The binder covered a largely helical surface of an HPt domain-containing protein from Oxalobacteraceae, where a patch of phenylalanine and leucine side chains is bordered by charged residues and a helix end with exposed backbone. All structures were modelled, and every statement about affinity is a prediction drawn from those models, not a measurement.

Target sequence: MATLIDPDFRARLRALNDKYAAGVPALMQTIAQAQARCDGEGPRLEPLTELHRALHAVAGSAATFGFAALGQECRRIEQLVRVLLNEPGPVLTEWPVLSAQVGALLRWAERDAAATHFTA

Starting 70-residue minibinder: SEEMVARLAAAILRALPDHVDEEDARYFARHAYRLAGGDDARGDYGVRLLERDPAVVFEALRRGEPLPPN

The two are predicted to dock like this:
């Protein structure tokens, strides 16, 4: 297995992953800003769409660069946000619970977004 | 074949346009083709994987493992 992949290839792939890792704090800040808008303005269409977009960006990219747990949790929360965007009737009841999950994601990512498992 | 490598490279560029350039895409494509066993039918499956979920291909690249079965 190691003989099929040269050392230069591993270094290039690692460099790609490291570049993504350096951008993760900015991605998390975008999510935090959208959460704050939903909290302050209420989880209305525009700030919820902003939150969905921010989560979608991480969910669509993170696993490719070796951040599978980050991507998986962002995907899970993104799907919950999508439900609220499509069926806004329970928004008042659901948003505080969803906001807490976003908060847990942000705290976990601040400690170690590269960890192999998400832990609230 | 070199045509399959080019198709894999194009798929990588489409999947990761902000992260890889053409040189890197070809470099990663050659390695993906090797993980396809140098087989053009398996390479075509690799193109479809890159279109649907590039993480599957890049995880295989990171681990040095064959692409998952069709």
């Amino acid at each position: 297995m190691a003989t099929l992949i040269d050392p230069d290839f591993r270094a290039r792939l690692r460099a790609l992953n490291d570049k993504y890792a350096a951008g993760v704090p900015a991605l998390m800040q975008t999510i935090a800003q959208a959460q704050a808008r939903c909290d302050g303005e209420g989880p209305r269409l525009e700030p919820l769409t902003e939150l969905h977009r921010a989560l979608h960006a991480v969910a669509g990219s993170a696993a490719t660069f070796g951040f599978a747990a980050l991507g998986q949790e962002c995907r899970r929360i993104e799907q919950l946000v999508r439900v609220l965007l499509n069926e806004p009737g329970p928004v008042l009841t659901e948003w505080p619970v969803l906001s807490a999950q976003v908060g847990a994601l942000l705290r976990w990512a601040e400690r170690d977004a590269a960890a192999t498992h998400f832990t609230a | 074949s070199e045509e399959m490598v080019a198709r894999l490279a194009a798929a990588i560029l489409r999947a990761l346009p902000d992260h890889v350039d053409e040189e890197d895409a070809r470099y990663f494509a050659r390695h993906a083709y090797r993980l396809a066993g140098g087989d053009d039918a398996r390479g075509d499956y690799g193109v479809r994987l890159l279109e649907r979920d590039p993480a599957v291909v890049f995880e295989a690249l990171r681990r040095g493992e064959p692409l998952p079965p069709n």

Mutations always refer to the binder, and the starting sequence served as the first working design.

The first mutant was P54->Y + R62->T, both in helix 4. P54 had grazed target T64, while R62 had rested on target L13 and hydrogen-bonded to the backbone of A63 and T64. Predicted affinity decreased sharply, and no reliable binding pose emerged. Added bulk at 54 or lost reach at 62 could have been responsible.

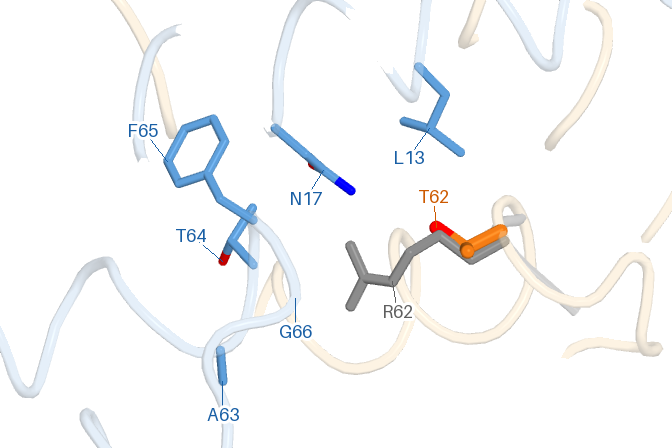
R62->T, overlaid on the earlier design's pose near target L13, A63 and T64, with the old side chain gray, the new one orange and target residues blue. Here and below, any dashes link polar atoms that lie close in one sampled model; the text goes by what most predictions agree on, which may be fewer bonds.

Y27->R altered a helix 2 residue that had lain against target F9 and R12 and hydrogen-bonded to the F9 backbone. Predicted affinity increased, and this mutant became the working design. Arginine kept both neighbours and reached target D8, while binder F58 gained contact with target L16. A flexible chain may have fitted this edge better than a ring, despite the like charge of target R12.

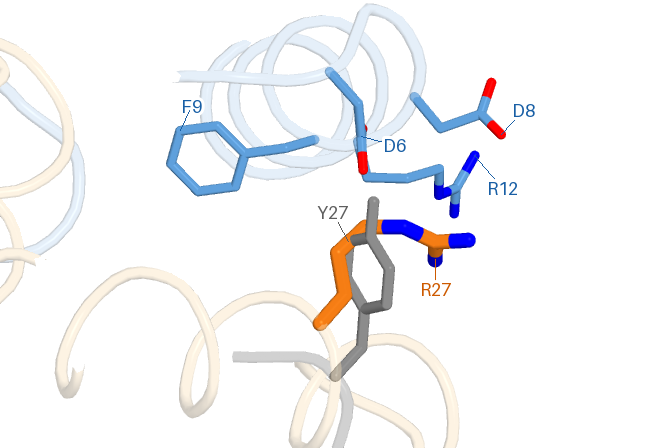
Y27->R beside target D6, D8, F9 and R12.

L61->I rearranged a helix 4 side chain that touched target F9. The result was a decrease in predicted affinity. Isoleucine still met F9, but binder R62 lost its bond to target A63 and binder F58 left target L16. Branching close to the backbone may have shifted the helix.

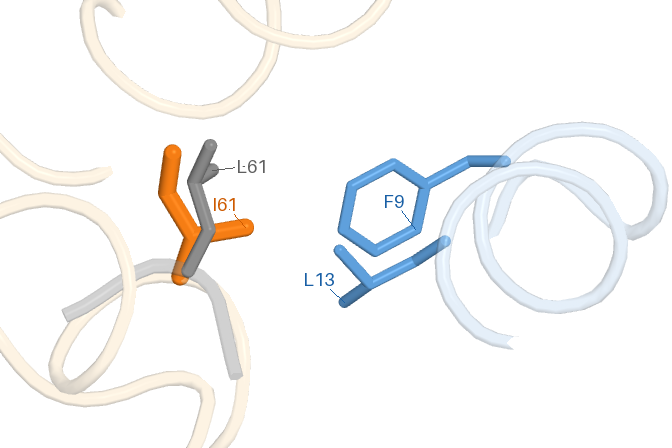
L61->I with target F9 and L13.

P54->L replaced the proline at the fringe of target T64. Predicted affinity fell steeply, and the complex could not be modelled with confidence. So light a contact does not explain the loss, although there may have been too little room for leucine.

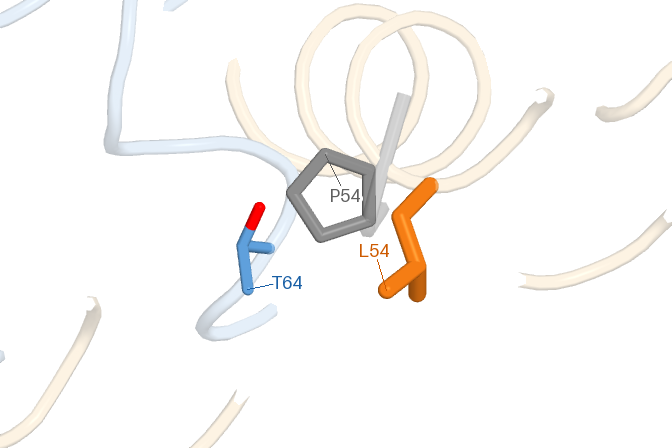
P54->L near target T64, overlaid on the earlier design's pose.

In F28->R + L61->M, the original phenylalanine had spanned target F9, R12, L13 and L16, and the leucine had met F9. A large decrease in predicted affinity followed, with no dependable pose. Placing a charge in this hydrophobic patch, next to target R12, was plausibly costly, but the two mutations were not separated.

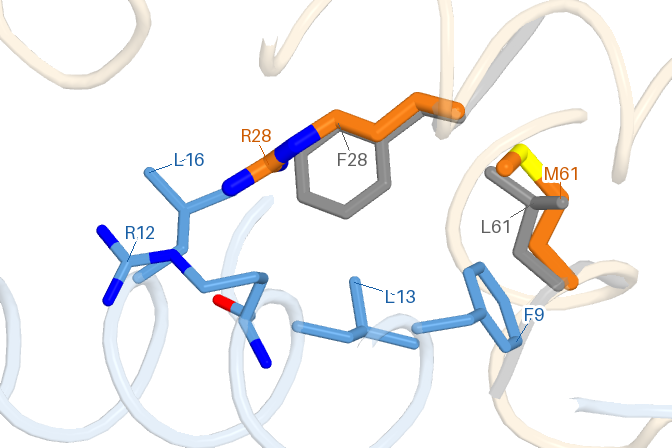
F28->R + L61->M, overlaid on the earlier design's pose at target F9, R12, L13 and L16.

L16->K changed a binder loop residue lying on target T64 and F65. Predicted affinity was essentially unchanged, and the mutation was not kept. Lysine held both contacts and hydrogen-bonded to the target G60 backbone, while binder F58 lost target L16. Its hydrocarbon stem probably stood in for leucine.

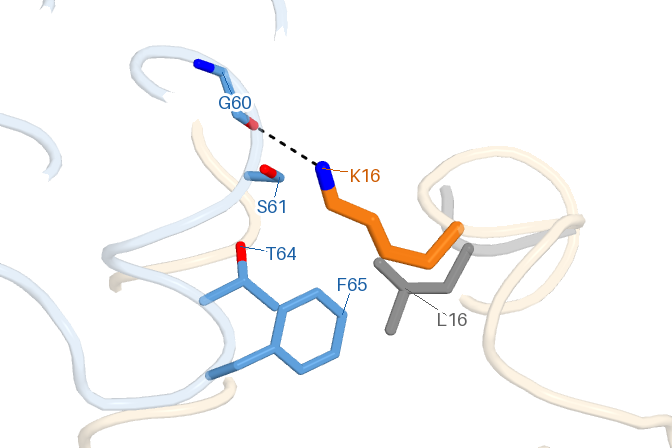
L16->K with target G60, S61, T64 and F65.

L61->E + R62->Y replaced the leucine on target F9 and the arginine bonded to the backbone of target A63 and T64. Predicted affinity dropped greatly, and no convincing pose was found. A carboxylate would be a poor partner for phenylalanine, and tyrosine could hardly reproduce arginine's hydrogen bonds, so either may have contributed.

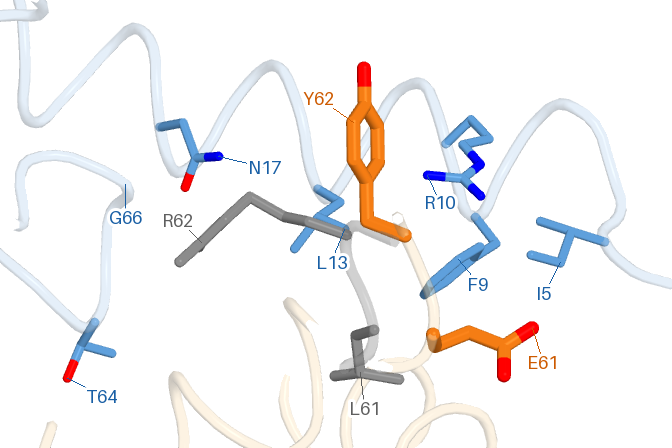
L61->E + R62->Y, overlaid on the earlier design's pose near target F9, L13 and T64.

L16->Y returned to the binder leucine on target T64 and F65. Here predicted affinity decreased. Tyrosine kept these neighbours, touched target S61 and hydrogen-bonded to T64 and the G60 backbone, while binder F58 again lost target L16. The contacts do not explain the decline, though a rigid ring may have been harder to accommodate than leucine or lysine.

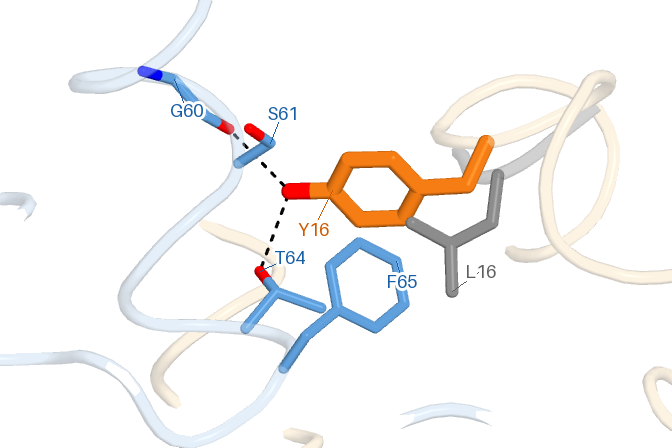
L16->Y with target G60, S61, T64 and F65.

V20->Y + R27->V combined mutations of a loop valine on target L16 and the arginine along target D8, F9 and R12. Predicted affinity decreased markedly. Binder Y20 reached target K19 and bonded to the backbone of A15 and L16, but V27 fell short of target D8. Binder L16 and H19 lost target T64 and F65, respectively, suggesting a displaced loop, though neither mutation was tested alone.

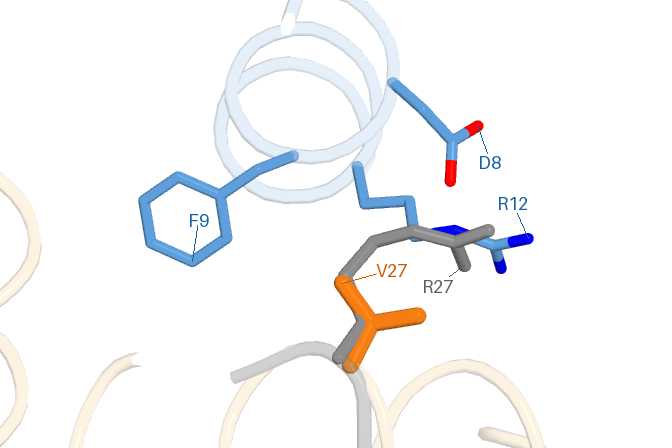
R27->V beside target D8, F9 and R12.

In H19->Y + G64->D, the loop histidine had touched target F65 and the glycine had made no lasting contact. Predicted affinity rose, and both mutations entered the working design. Binder Y19 lay against target L16, K19, Y20 and F65, whereas D64 only brushed target A2 and R10. The backbone of binder D18 also gained a hydrogen bond to target K19. The larger ring filling a mostly hydrophobic pocket is the likelier explanation, although its effect was not isolated.

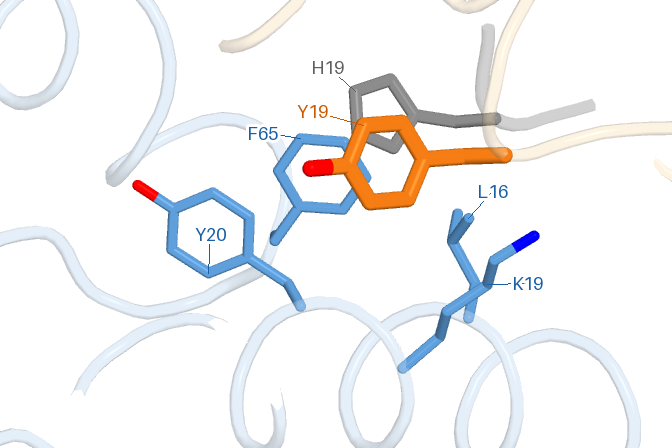
H19->Y among target L16, K19, Y20 and F65.

R27->L removed an arginine that by then formed a salt bridge with target D6 as well as touching D8, F9 and R12. Predicted affinity held about level, and arginine was retained. Leucine contacted only target F9 and R12, while binder E23 gained a salt bridge to R12. Nonpolar packing and relief of charge repulsion may have offset the lost D6 interaction.

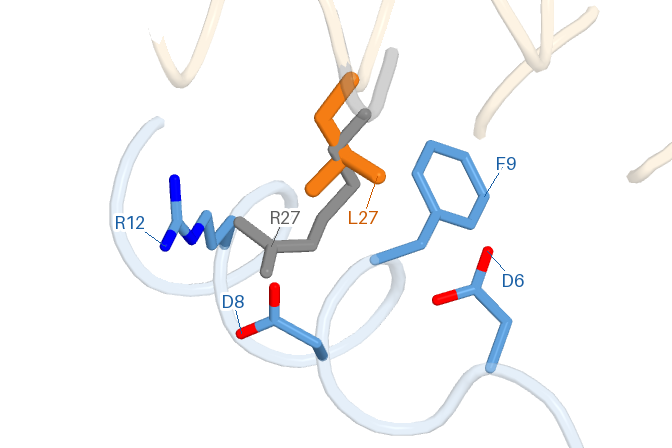
R27->L beside target D6, D8, F9 and R12.

R62->Q shortened the residue that touched target L13 and G66 and bonded to the backbone of A63 and T64. This decreased predicted affinity. Glutamine kept the bond to target T64 and added one to N17, but lost A63, and binder F58 slipped off target L13. Arginine's length and positive charge probably suited the carbonyls at this helix end better.

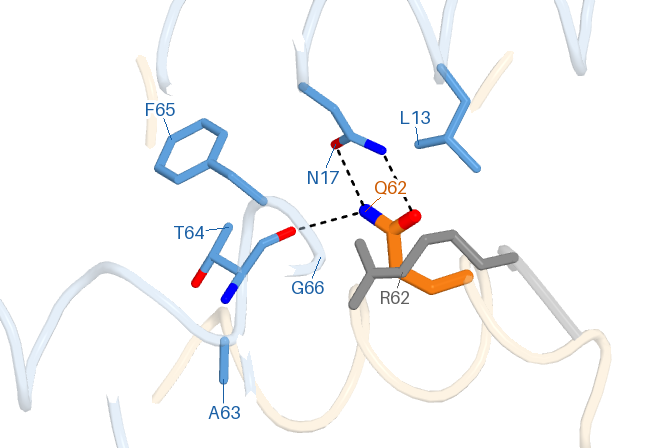
R62->Q with target L13, N17, A63, T64 and G66.

R27->Q + A55->R altered the arginine along target D6, D8, F9 and R12, and an alanine nestled against target A63 and T64. The mutant showed decreased predicted affinity. R55 kept alanine's contacts and bonded to the target A59 backbone, but Q27 touched only target R12, and binder F58 lost target L13. Thinner coverage of target F9 or crowding at 55 could each account for this.

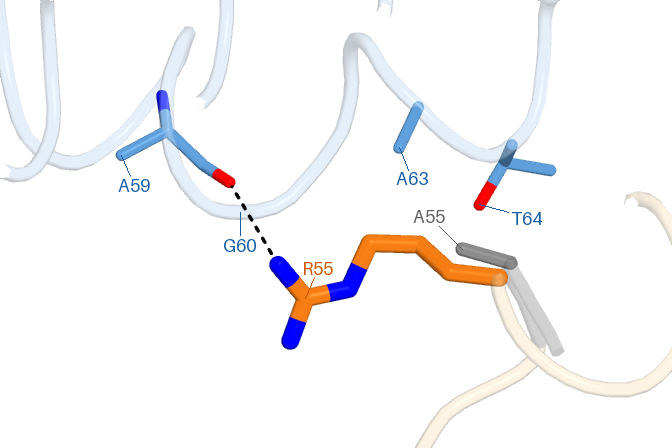
A55->R with target A59, G60, A63 and T64.

R27->Y restored the starting residue in place of the arginine paired with target D6. Predicted affinity decreased, in agreement with the earlier forward mutation. Tyrosine touched target D8, F9 and R12, but offered D6 only a hydrogen bond. Since leucine had been tolerated without that salt bridge, the ring's shape was the more likely drawback.

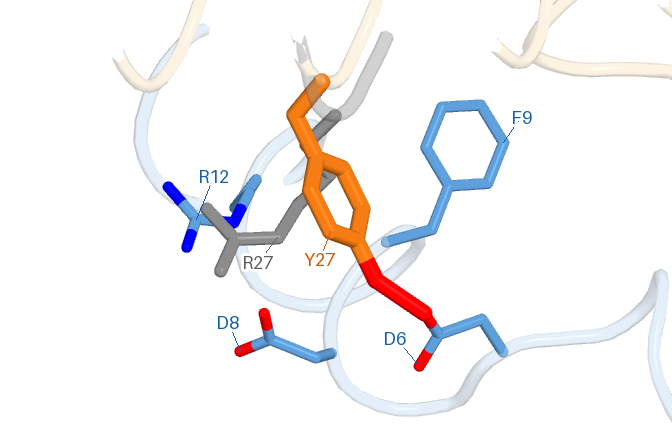
R27->Y beside target D6, D8, F9 and R12.

D24->P + P54->A replaced an aspartate salt-bridged to target R12 and the proline bordering target T64. Predicted affinity declined substantially. A54 still skimmed T64, but P24 made no sustained contact, and binder R27 came away from target D8 and F9. Proline removed the charge partner of target R12 and may have distorted helix 2, though this mutant alone could not assign the loss.

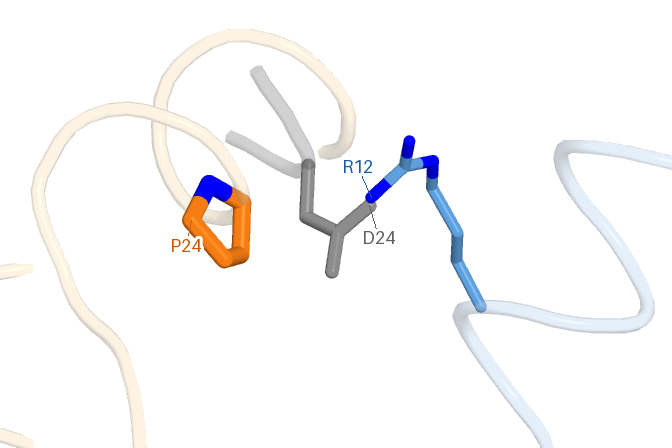
D24->P near target R12.

Y19->P + F28->A substituted two aromatics, the first on target L16, K19, Y20 and F65, the second on F9, R12, L13 and L16. The decrease in predicted affinity was large, and the binder had no well-defined pose. Losing both rings presumably left much of the hydrophobic patch uncovered.

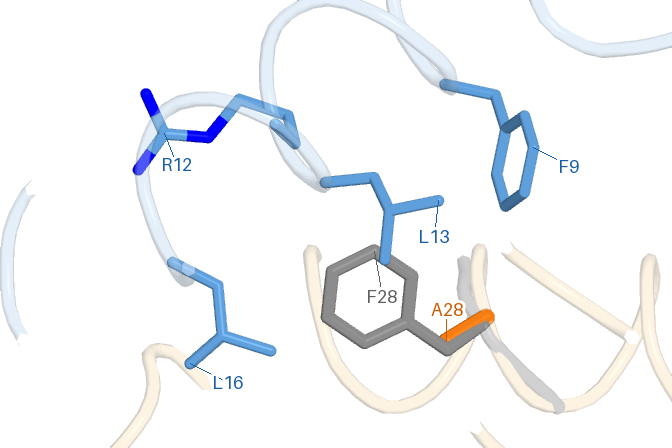
F28->A, overlaid on the earlier design's pose at target F9, R12, L13 and L16.

In R34->E + F58->L, the arginine had scarcely reached target I5, while the phenylalanine had bridged target L13, L16 and T64. Predicted affinity went down. E34 made no persistent contact and L58 retained only target T64, pointing tentatively to the missing ring.

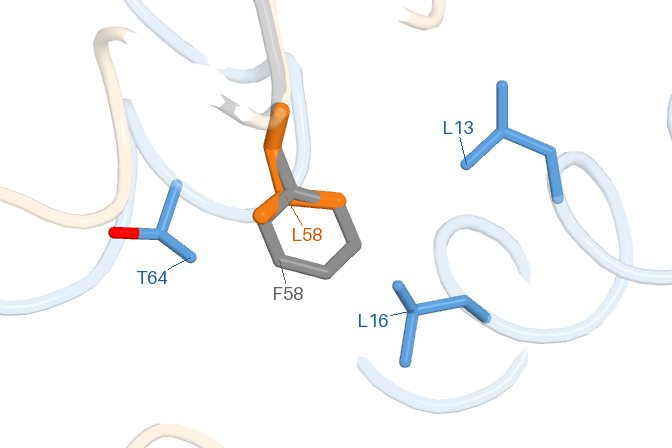
F58->L with target L13, L16 and T64.

R34->G + P54->A trimmed two residues in marginal contact with target I5 and T64, respectively. There was no appreciable change in predicted affinity, and the working design stood. G34 had no stable partner, and A54 stayed at the edge of target T64. Position 54 thus appeared to accept a small residue, which implicated D24->P in the earlier loss.

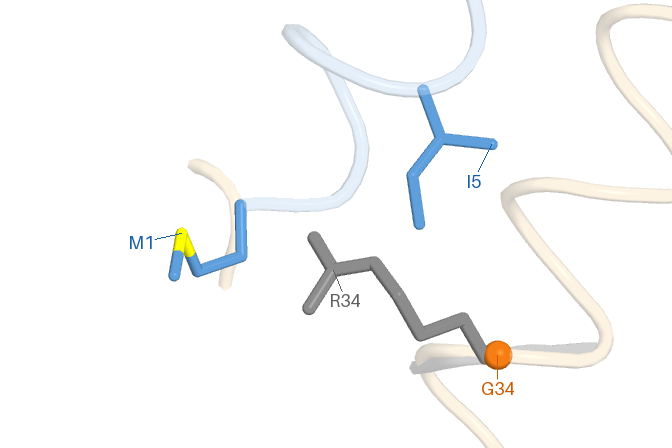
R34->G near target M1 and I5.

F58->L alone exchanged the ring lying across target L13, L16 and T64. Predicted affinity decreased. Leucine again reached only T64, and binder L16 lost its own contact with that target residue. This mutation was therefore sufficient for a loss, probably because leucine could not span both target leucines.

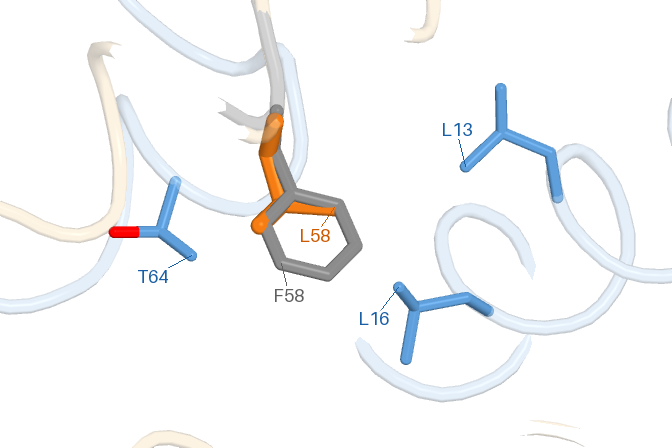
F58->L alone with target L13, L16 and T64.

The best design overall carried Y27->R + H19->Y + G64->D. Its predicted affinity was far higher than that of the starting sequence, and its interface was modelled with confidence.

Final sequence: SEEMVARLAAAILRALPDYVDEEDARRFARHAYRLAGGDDARGDYGVRLLERDPAVVFEALRRDEPLPPN

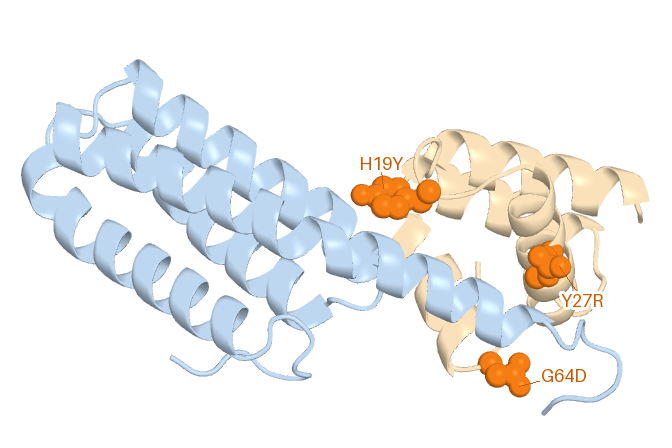
The final complex, with the target pale blue, the binder pale orange and side chains differing from the start as orange spheres.

Overall, the predictions favored aromatic coverage of the target's hydrophobic patch: binder F28 over target F9, L13 and L16, F58 across L13, L16 and T64, and Y19 against L16, K19, Y20 and F65. Only for F58 was this shown by a single mutation. Binder position 61 preferred leucine to isoleucine against target F9. At the polar margins, the models favored binder R62 bonded to the backbone of target A63 and T64, and an acidic residue at 24 opposite target R12.

Binder position 27 accepted arginine or leucine, and position 16 leucine or lysine, while tyrosine decreased predicted affinity at both. Position 34 appeared dispensable. The predictions argued against bulk at 54 and, less directly, against enlarging 20 or 55, placing proline at 24, or introducing charge at 28 or 61. Extra hydrogen bonds did not by themselves increase predicted affinity.